Reading a mixed surface: a nanobody against a DUF6894 family protein

How does a binder hold a surface that is greasy in one place and charged a few residues away? That is the problem posed by this DUF6894 family protein from Rhizobium. Its site combines strand residues such as Val9, Leu54 and Asn57 with a loop where Asp12 and Arg13 sit beside Ile14, Val15 and Pro16. Oily side chains need oily partners, while charged and polar groups lose out if they are buried without one. The binder is a nanobody, a single antibody domain that makes much of its contact through three variable loops, CDR1 to CDR3. Both the structures and the binding verdicts here are computed from models, not measured in a laboratory. Residues are numbered sequentially along each chain, not by an antibody scheme.

Target sequence: MPKFYLHIVYADRIVPDLEGISFTDLEEAKQEARDSLPDLVAQALLSRRPDIPLAINICNANGDAVASVATDAAIPQLSPAAPPASGGGPGNGR

Starting nanobody: QVQLVESGGGSVQAGGSLRLSCAASGNISSIDVMGWFRQAPGKEREGVAALDVGSGTPYYADSVKGRFTVSLDNAKNTVYLQMNSLKPEDTALYYCAAWVLIRSPGTPVPSSVMYWGQGTQVTVSA

Predicted starting complex, target first:
Amino acid sequence: MPKFYLHIVYADRIVPDLEGISFTDLEEAKQEARDSLPDLVAQALLSRRPDIPLAINICNANGDAVASVATDAAIPQLSPAAPPASGGGPGNGR
Amino acid sequence: QVQLVESGGGSVQAGGSLRLSCAASGNISSIDVMGWFRQAPGKEREGVAALDVGSGTPYYADSVKGRFTVSLDNAKNTVYLQMNSLKPEDTALYYCAAWVLIRSPGTPVPSSVMYWGQGTQVTVSA
């Protein structure tokens, strides 16, 4: 099973993955990234730090970037198409 | 556009120590993390240790915690790996690595690129 490294990307820093995880294919690695991002965002909010992870960058064992999973793709509520809980806010008809 | 040159590899007996060095050149101001991977014969490359260049935060694989120490000399743009209490299973080709954030116009999320050195051999005899 190929090993992938799931590095956490912020606006101006990286948290490297040194262990890696073996998956049957890249799509399983991408699903693990999608599953991890909600927890990583929750932890960032609870730690009272303003920066949240923006993506997980997936590399193979040779260090080639083979995919990236964006936080707003993993958590649709954060995307621009999912505005504030009021469904677009007062005075916004978009 | 980052070049990495390792040195300090060699042979030692179990229980011994070695210090690896990795000098960075080129666009070194763009490096976010520097660190070390290793590859033993017949195995995949695995992470060993890394250091956030800005904050000084170190990261270690579980197999080396307490025995290896990563550090940085900013004046020389050189990262070090102090390896103590060496074991035969530490035998590997050790690679320096650098992570660089890449921001592209029109993409809101940066990506990362890794640069690699050529490797330096470490051999630990029983």

At the start, the binder's Tyr59 (CDR2) covers the target's Val15 and Pro16. From CDR3, Trp99 and Leu101 reach the loop around Ile14, Arg103 hydrogen-bonds to the backbone of Ala11, and Val109 and Pro110 cover Leu54 and Val9. Each mutant below is compared with the parent sequence, meaning the best design so far.

What happens if an acidic side chain in CDR1 grows by one carbon, as in D32E? The mutation is predicted to be beneficial, and it joins the parent sequence. Asp32 only grazes the target's Asp12 and Ile14, whereas Glu32 packs against Ile14. The extra length probably helps it reach that oily neighbor, although the negative charge still sits near Asp12.

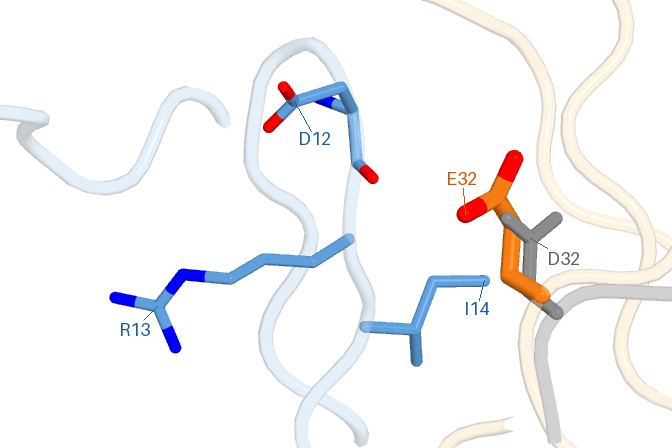
Close-up of D32E with the target's Asp12, Arg13 and Ile14; the old side chain is gray, the new one orange and the target's residues blue. In every panel, a dashed line is a polar contact in that particular model; the text counts only contacts that most of the models share.

Can CDR2 take a long, charged side chain at a small position, as in A50K? The mutation is predicted to be strongly deleterious, so the parent sequence stays. Ala50 rests against the target's Leu18, but the model finds no reliable placement for Lys50. A likely reason is that a bulky, charged group suits poorly a spot where a small, nonpolar one meets leucine.

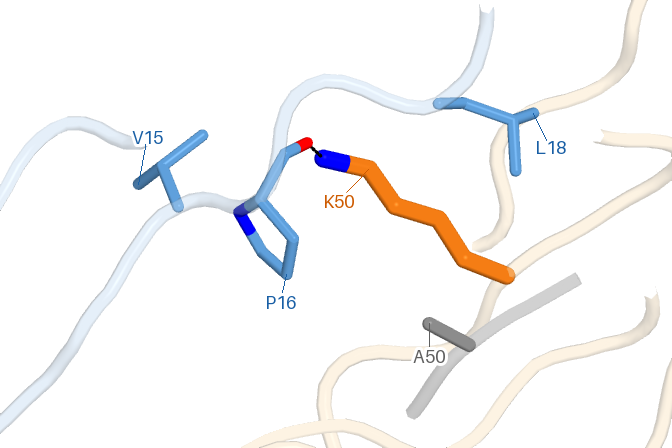
Close-up of A50K with the target's Val15, Pro16 and Leu18.

Does Tyr59 in CDR2 need its aromatic ring, or will a branched aliphatic do, as in Y59I? This mutant is predicted to be deleterious and is set aside. Tyr59 covers the target's Val15 and Pro16; Ile59 keeps Pro16 and touches Leu18 but gives up Val15. The smaller side chain probably covers this oily patch less well. A backbone hydrogen bond from Asp62 to the target's Glu19 also disappears.

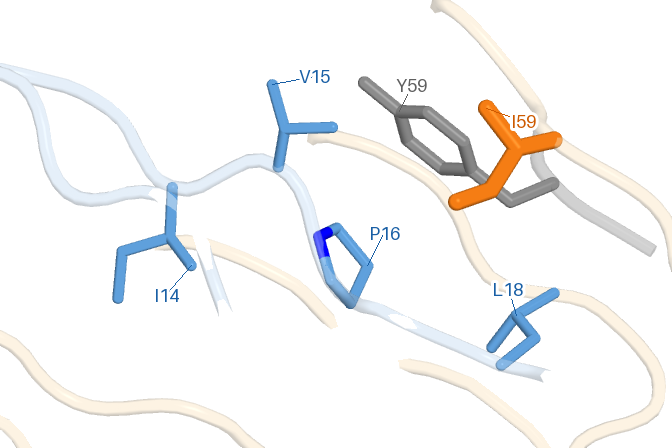
Close-up of Y59I with the target's Ile14, Val15, Pro16 and Leu18.

What if the same position becomes polar, as in Y59N? The prediction is strongly deleterious, and the parent sequence is unchanged. Asn59 does gain a hydrogen bond to the backbone of the target's Pro16 and touches Leu18, but the packing on Val15 and Pro16 is gone. One new hydrogen bond apparently does not repay the loss of a large, mostly nonpolar surface.

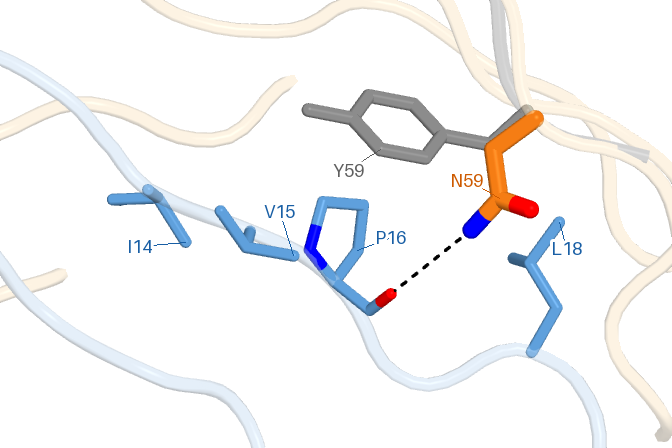
Close-up of Y59N with the target's Ile14, Val15, Pro16 and Leu18.

How much does the leucine at position 101 of CDR3 matter, if L101S swaps it for a small polar residue? The mutation is predicted to be strongly deleterious and is not kept. Leu101 packs on the target's Asp12, Arg13 and Ile14, while Ser101 only brushes Ile14. Serine is probably too short and too polar to replace that contact. Pro110 and Met114 pick up contacts elsewhere, without rescuing the prediction.

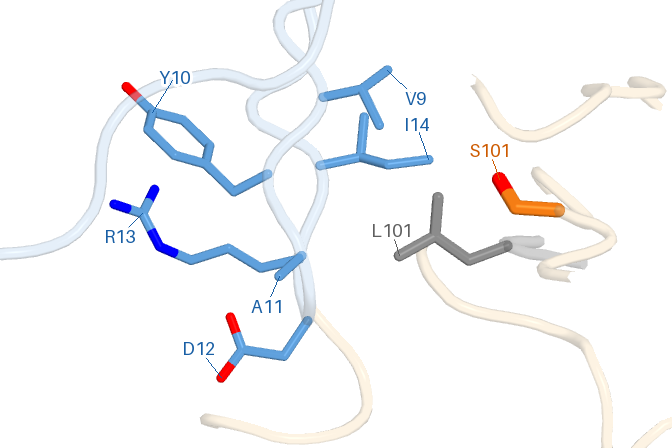
Close-up of L101S with the target's Val9, Tyr10, Ala11, Asp12, Arg13 and Ile14.

Can Pro110 in CDR3 be trimmed down, as in P110A? The mutant is predicted to be deleterious, and the parent sequence stands. In that parent, Pro110 packs on the target's Ala11 and Leu54. Ala110 loses both contacts, though its backbone now hydrogen-bonds to Asn57. The smaller side chain likely leaves the oily surface less covered, and neighboring Val109 loses its hold on Leu54 too.

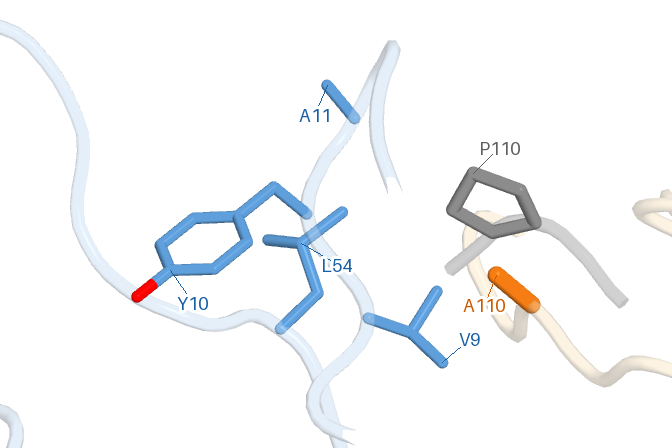
Close-up of P110A with the target's Val9, Tyr10, Ala11 and Leu54.

Would a long, flexible, nonpolar side chain serve at position 59, as in Y59M? The mutation is predicted to be deleterious, and Tyr59 remains. Met59 still packs on the target's Pro16 but no longer on Val15, the same contact that isoleucine and asparagine give up. Losing that cover is a plausible cause, even though Pro110 and Met114 gain contacts elsewhere.

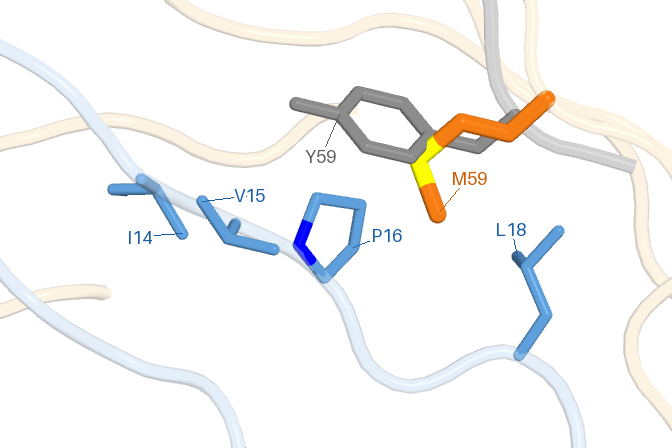
Close-up of Y59M with the target's Ile14, Val15, Pro16 and Leu18.

Is the methionine at position 114 of CDR3 doing real work, if M114A cuts it short? The answer is a strongly deleterious prediction, and the mutation is dropped. Met114 packs on the target's Cys59, whereas Ala114 merely skims Gly63. Alanine is probably too small to fill the space that methionine occupies.

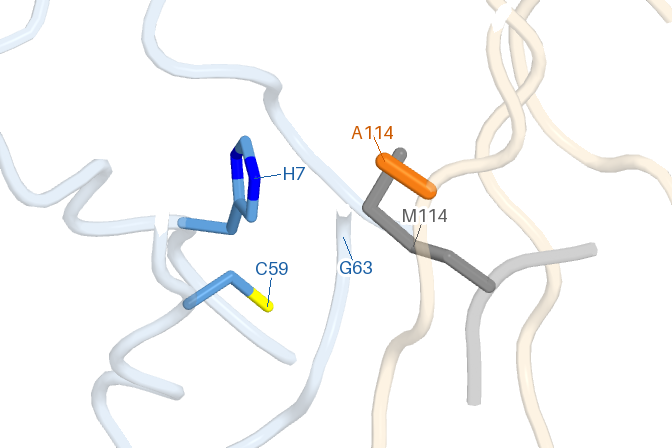
Close-up of M114A with the target's His7, Cys59 and Gly63.

If trimming Pro110 is one test, what does enlarging it do, as in P110W? The mutant is predicted to be strongly deleterious, so proline stays. The contacts with the target's Ala11 and Leu54 have no dependable replacement, because the model does not settle on a placement for Trp110. The large aromatic side chain may simply be too big for this spot.

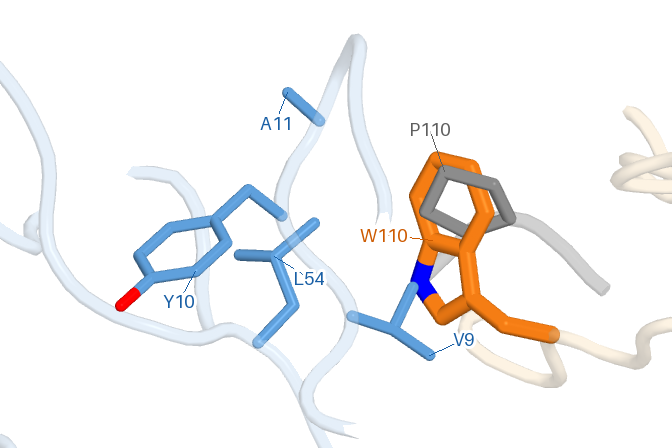
Close-up of P110W with the target's Val9, Tyr10, Ala11 and Leu54.

Can Ser112 in CDR3 carry a negative charge beside the target's Asn57, as in S112D? The mutation is predicted to be strongly deleterious and goes no further. On paper the local contact looks richer: Ser112 packs on Asn57, and Asp112 does so while also hydrogen-bonding to it. The contacts therefore do not explain the size of the drop. A charge placed close to the oily Val9 and Ile14 may be part of the cost.

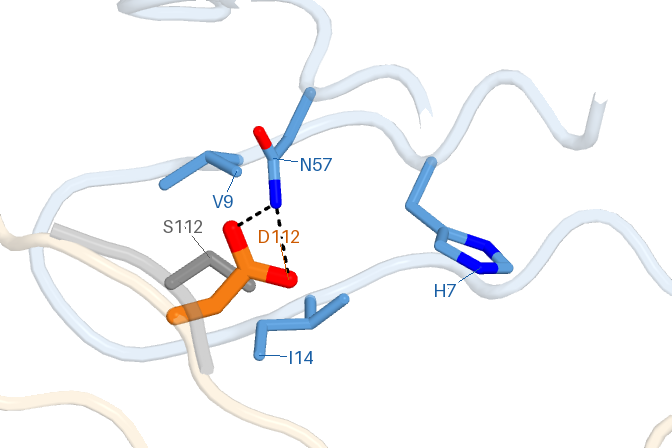
Close-up of S112D with the target's His7, Val9, Ile14 and Asn57.

What does Asp52 in CDR2 contribute, if D52L makes it nonpolar? The mutant is predicted to be strongly deleterious, and the aspartate is retained. Asp52 touches the target's Arg13 and Ile14 only lightly, and Leu52 has no trustworthy placement at all. Losing a negative charge near the positive Arg13 is one possible reason, though so light a contact makes it a tentative one.

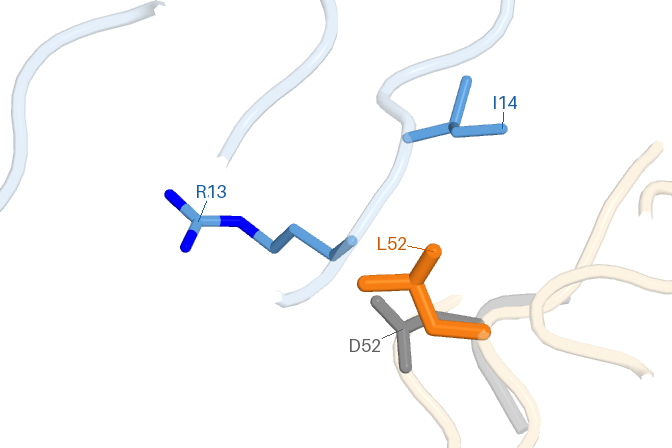
Close-up of D52L with the target's Arg13 and Ile14.

Does Pro110 tolerate an acidic replacement, as in P110E? The mutation is predicted to be strongly deleterious, leaving the parent sequence as it was. Proline's packing on the target's Ala11 and Leu54 is not reliably replaced, since Glu110 has no well-defined position in the model. A charged side chain is a poor match for these two nonpolar neighbors.

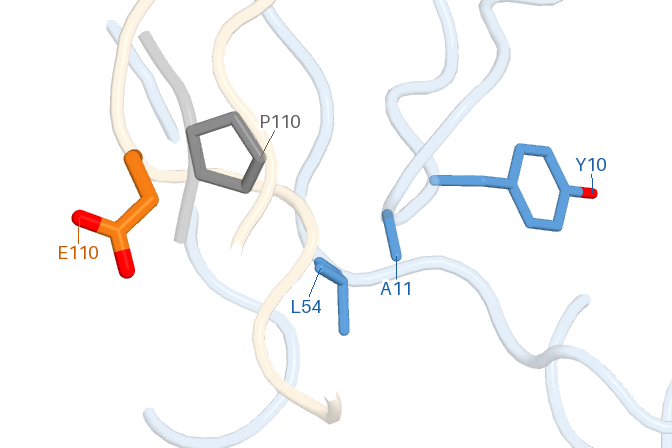
Close-up of P110E, laid onto the earlier design's pose, with the target's Tyr10, Ala11 and Leu54.

Is the arginine at position 103 of CDR3 needed, if R103S shortens it? This mutant is predicted to be deleterious, and Arg103 is kept. The arginine side chain hydrogen-bonds to the backbone of the target's Ala11; Ser103 makes no lasting contact with the target. Serine can also form hydrogen bonds, so its shorter reach is the likelier problem.

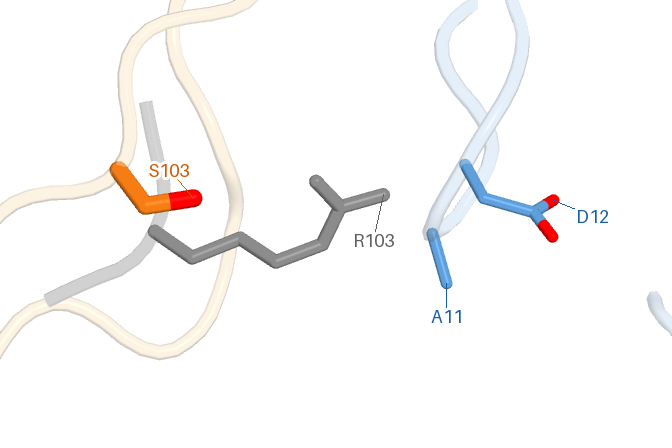
Close-up of R103S with the target's Ala11 and Asp12.

What if position 112 turns oily instead of charged, as in S112I? The mutation is predicted to be beneficial, and Ile112 enters the parent sequence. Where Ser112 packs only on the target's Asn57, Ile112 packs on His7, Val9, Ile14 and Asn57, and its backbone hydrogen-bonds to Asn57. A larger nonpolar side chain suits the valine and isoleucine here. The gain apparently outweighs contacts lost by Val33 and Tyr59.

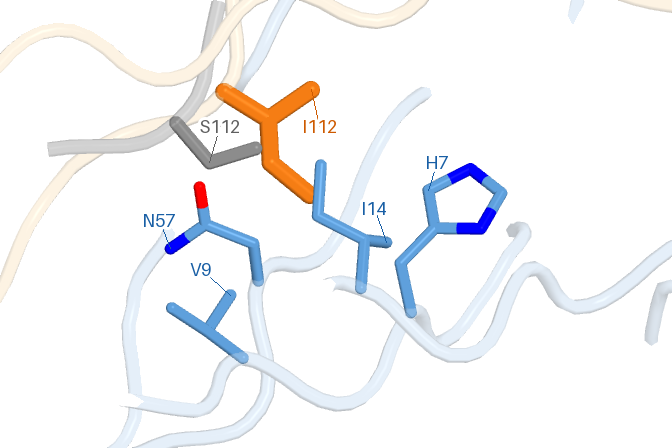
Close-up of S112I with the target's His7, Val9, Ile14 and Asn57.

With Ile112 in place, does position 59 accept leucine, as in Y59L? The mutation is predicted to be neutral, so the parent sequence keeps its tyrosine. In this parent Tyr59 packs on the target's Pro16 alone; Leu59 keeps that contact and adds Leu18, while Trp99 lets go of Leu18. The gain and the loss may roughly cancel.

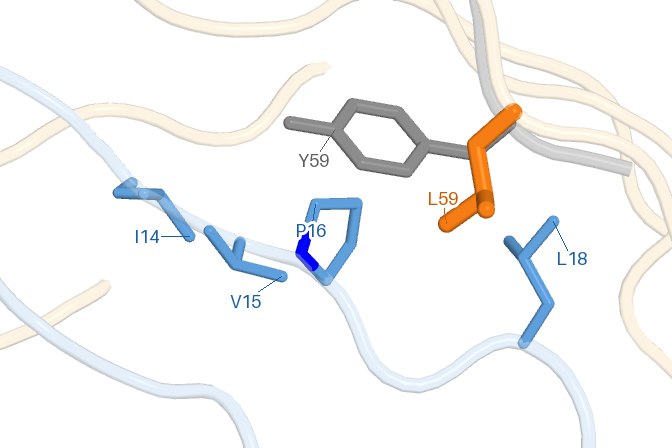
Close-up of Y59L with the target's Ile14, Val15, Pro16 and Leu18.

What happens if the charge at position 32 in CDR1 is reversed, as in E32K? The mutation is predicted to be beneficial and is carried forward. Glu32 packs on the target's Ile14; Lys32 does that, and also packs on Asp12 and forms a salt bridge with it. Opposite charges now meet where like charges sat close, which probably helps, even though Arg103 gives up its own salt bridge with Asp12.

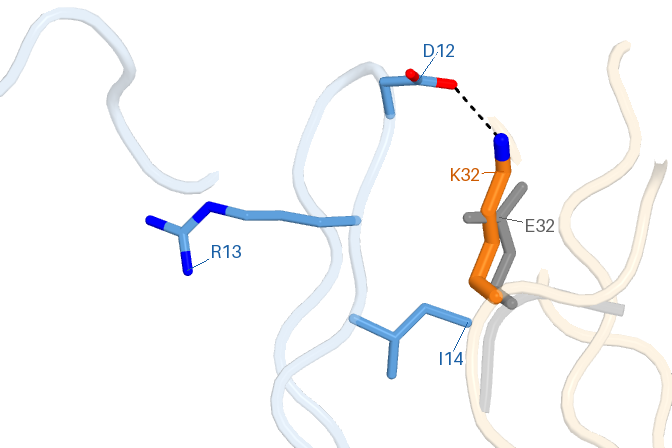
Close-up of E32K with the target's Asp12, Arg13 and Ile14.

The best design overall is this E32K mutant, which differs from the starting nanobody by D32K and S112I. Together the two changes are predicted to be strongly beneficial.

Final nanobody: QVQLVESGGGSVQAGGSLRLSCAASGNISSIKVMGWFRQAPGKEREGVAALDVGSGTPYYADSVKGRFTVSLDNAKNTVYLQMNSLKPEDTALYYCAAWVLIRSPGTPVPSIVMYWGQGTQVTVSA

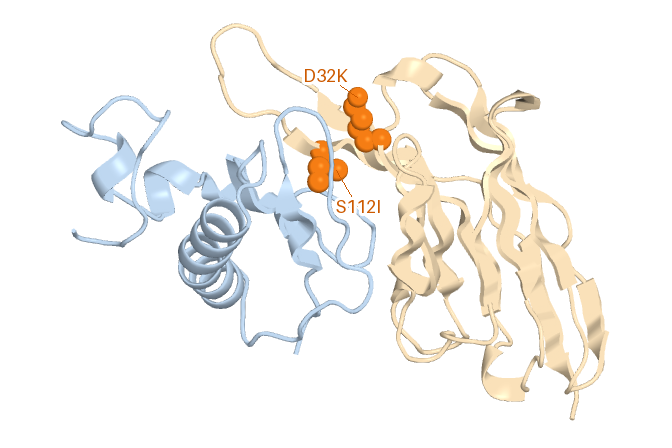
The whole final complex, with the target in pale blue, the binder in pale orange and the side chains that differ from the start as orange spheres.

What does this target want from a binder? The predictions favor matching each part of the surface in kind. Facing Asp12 and Ile14, position 32 does best with a long side chain, and a positive one is favored over a negative one. Position 112 favors a nonpolar residue that reaches Val9 and Ile14, and disfavors aspartate. Position 101 favors leucine over serine, and position 114 methionine over alanine.

Position 110 favors proline: alanine, tryptophan and glutamate all fare worse, so being smaller, much larger or charged is each a risk. Position 59 favors a side chain that covers the Val15, Pro16 and Leu18 patch. Tyrosine is the safe choice and asparagine the poorest; leucine matches tyrosine, but it was tried only alongside Ile112. Arg103 is worth keeping for its reach to the backbone of Ala11, and Asp52 is worth keeping too, though the reason is less clear. At position 50, the small alanine beside Leu18 is favored over lysine.

The general lesson is to spend charge where an opposite charge waits, as at Asp12, and to keep it away from the oily patches. Whether any of these designs binds in reality remains to be tested.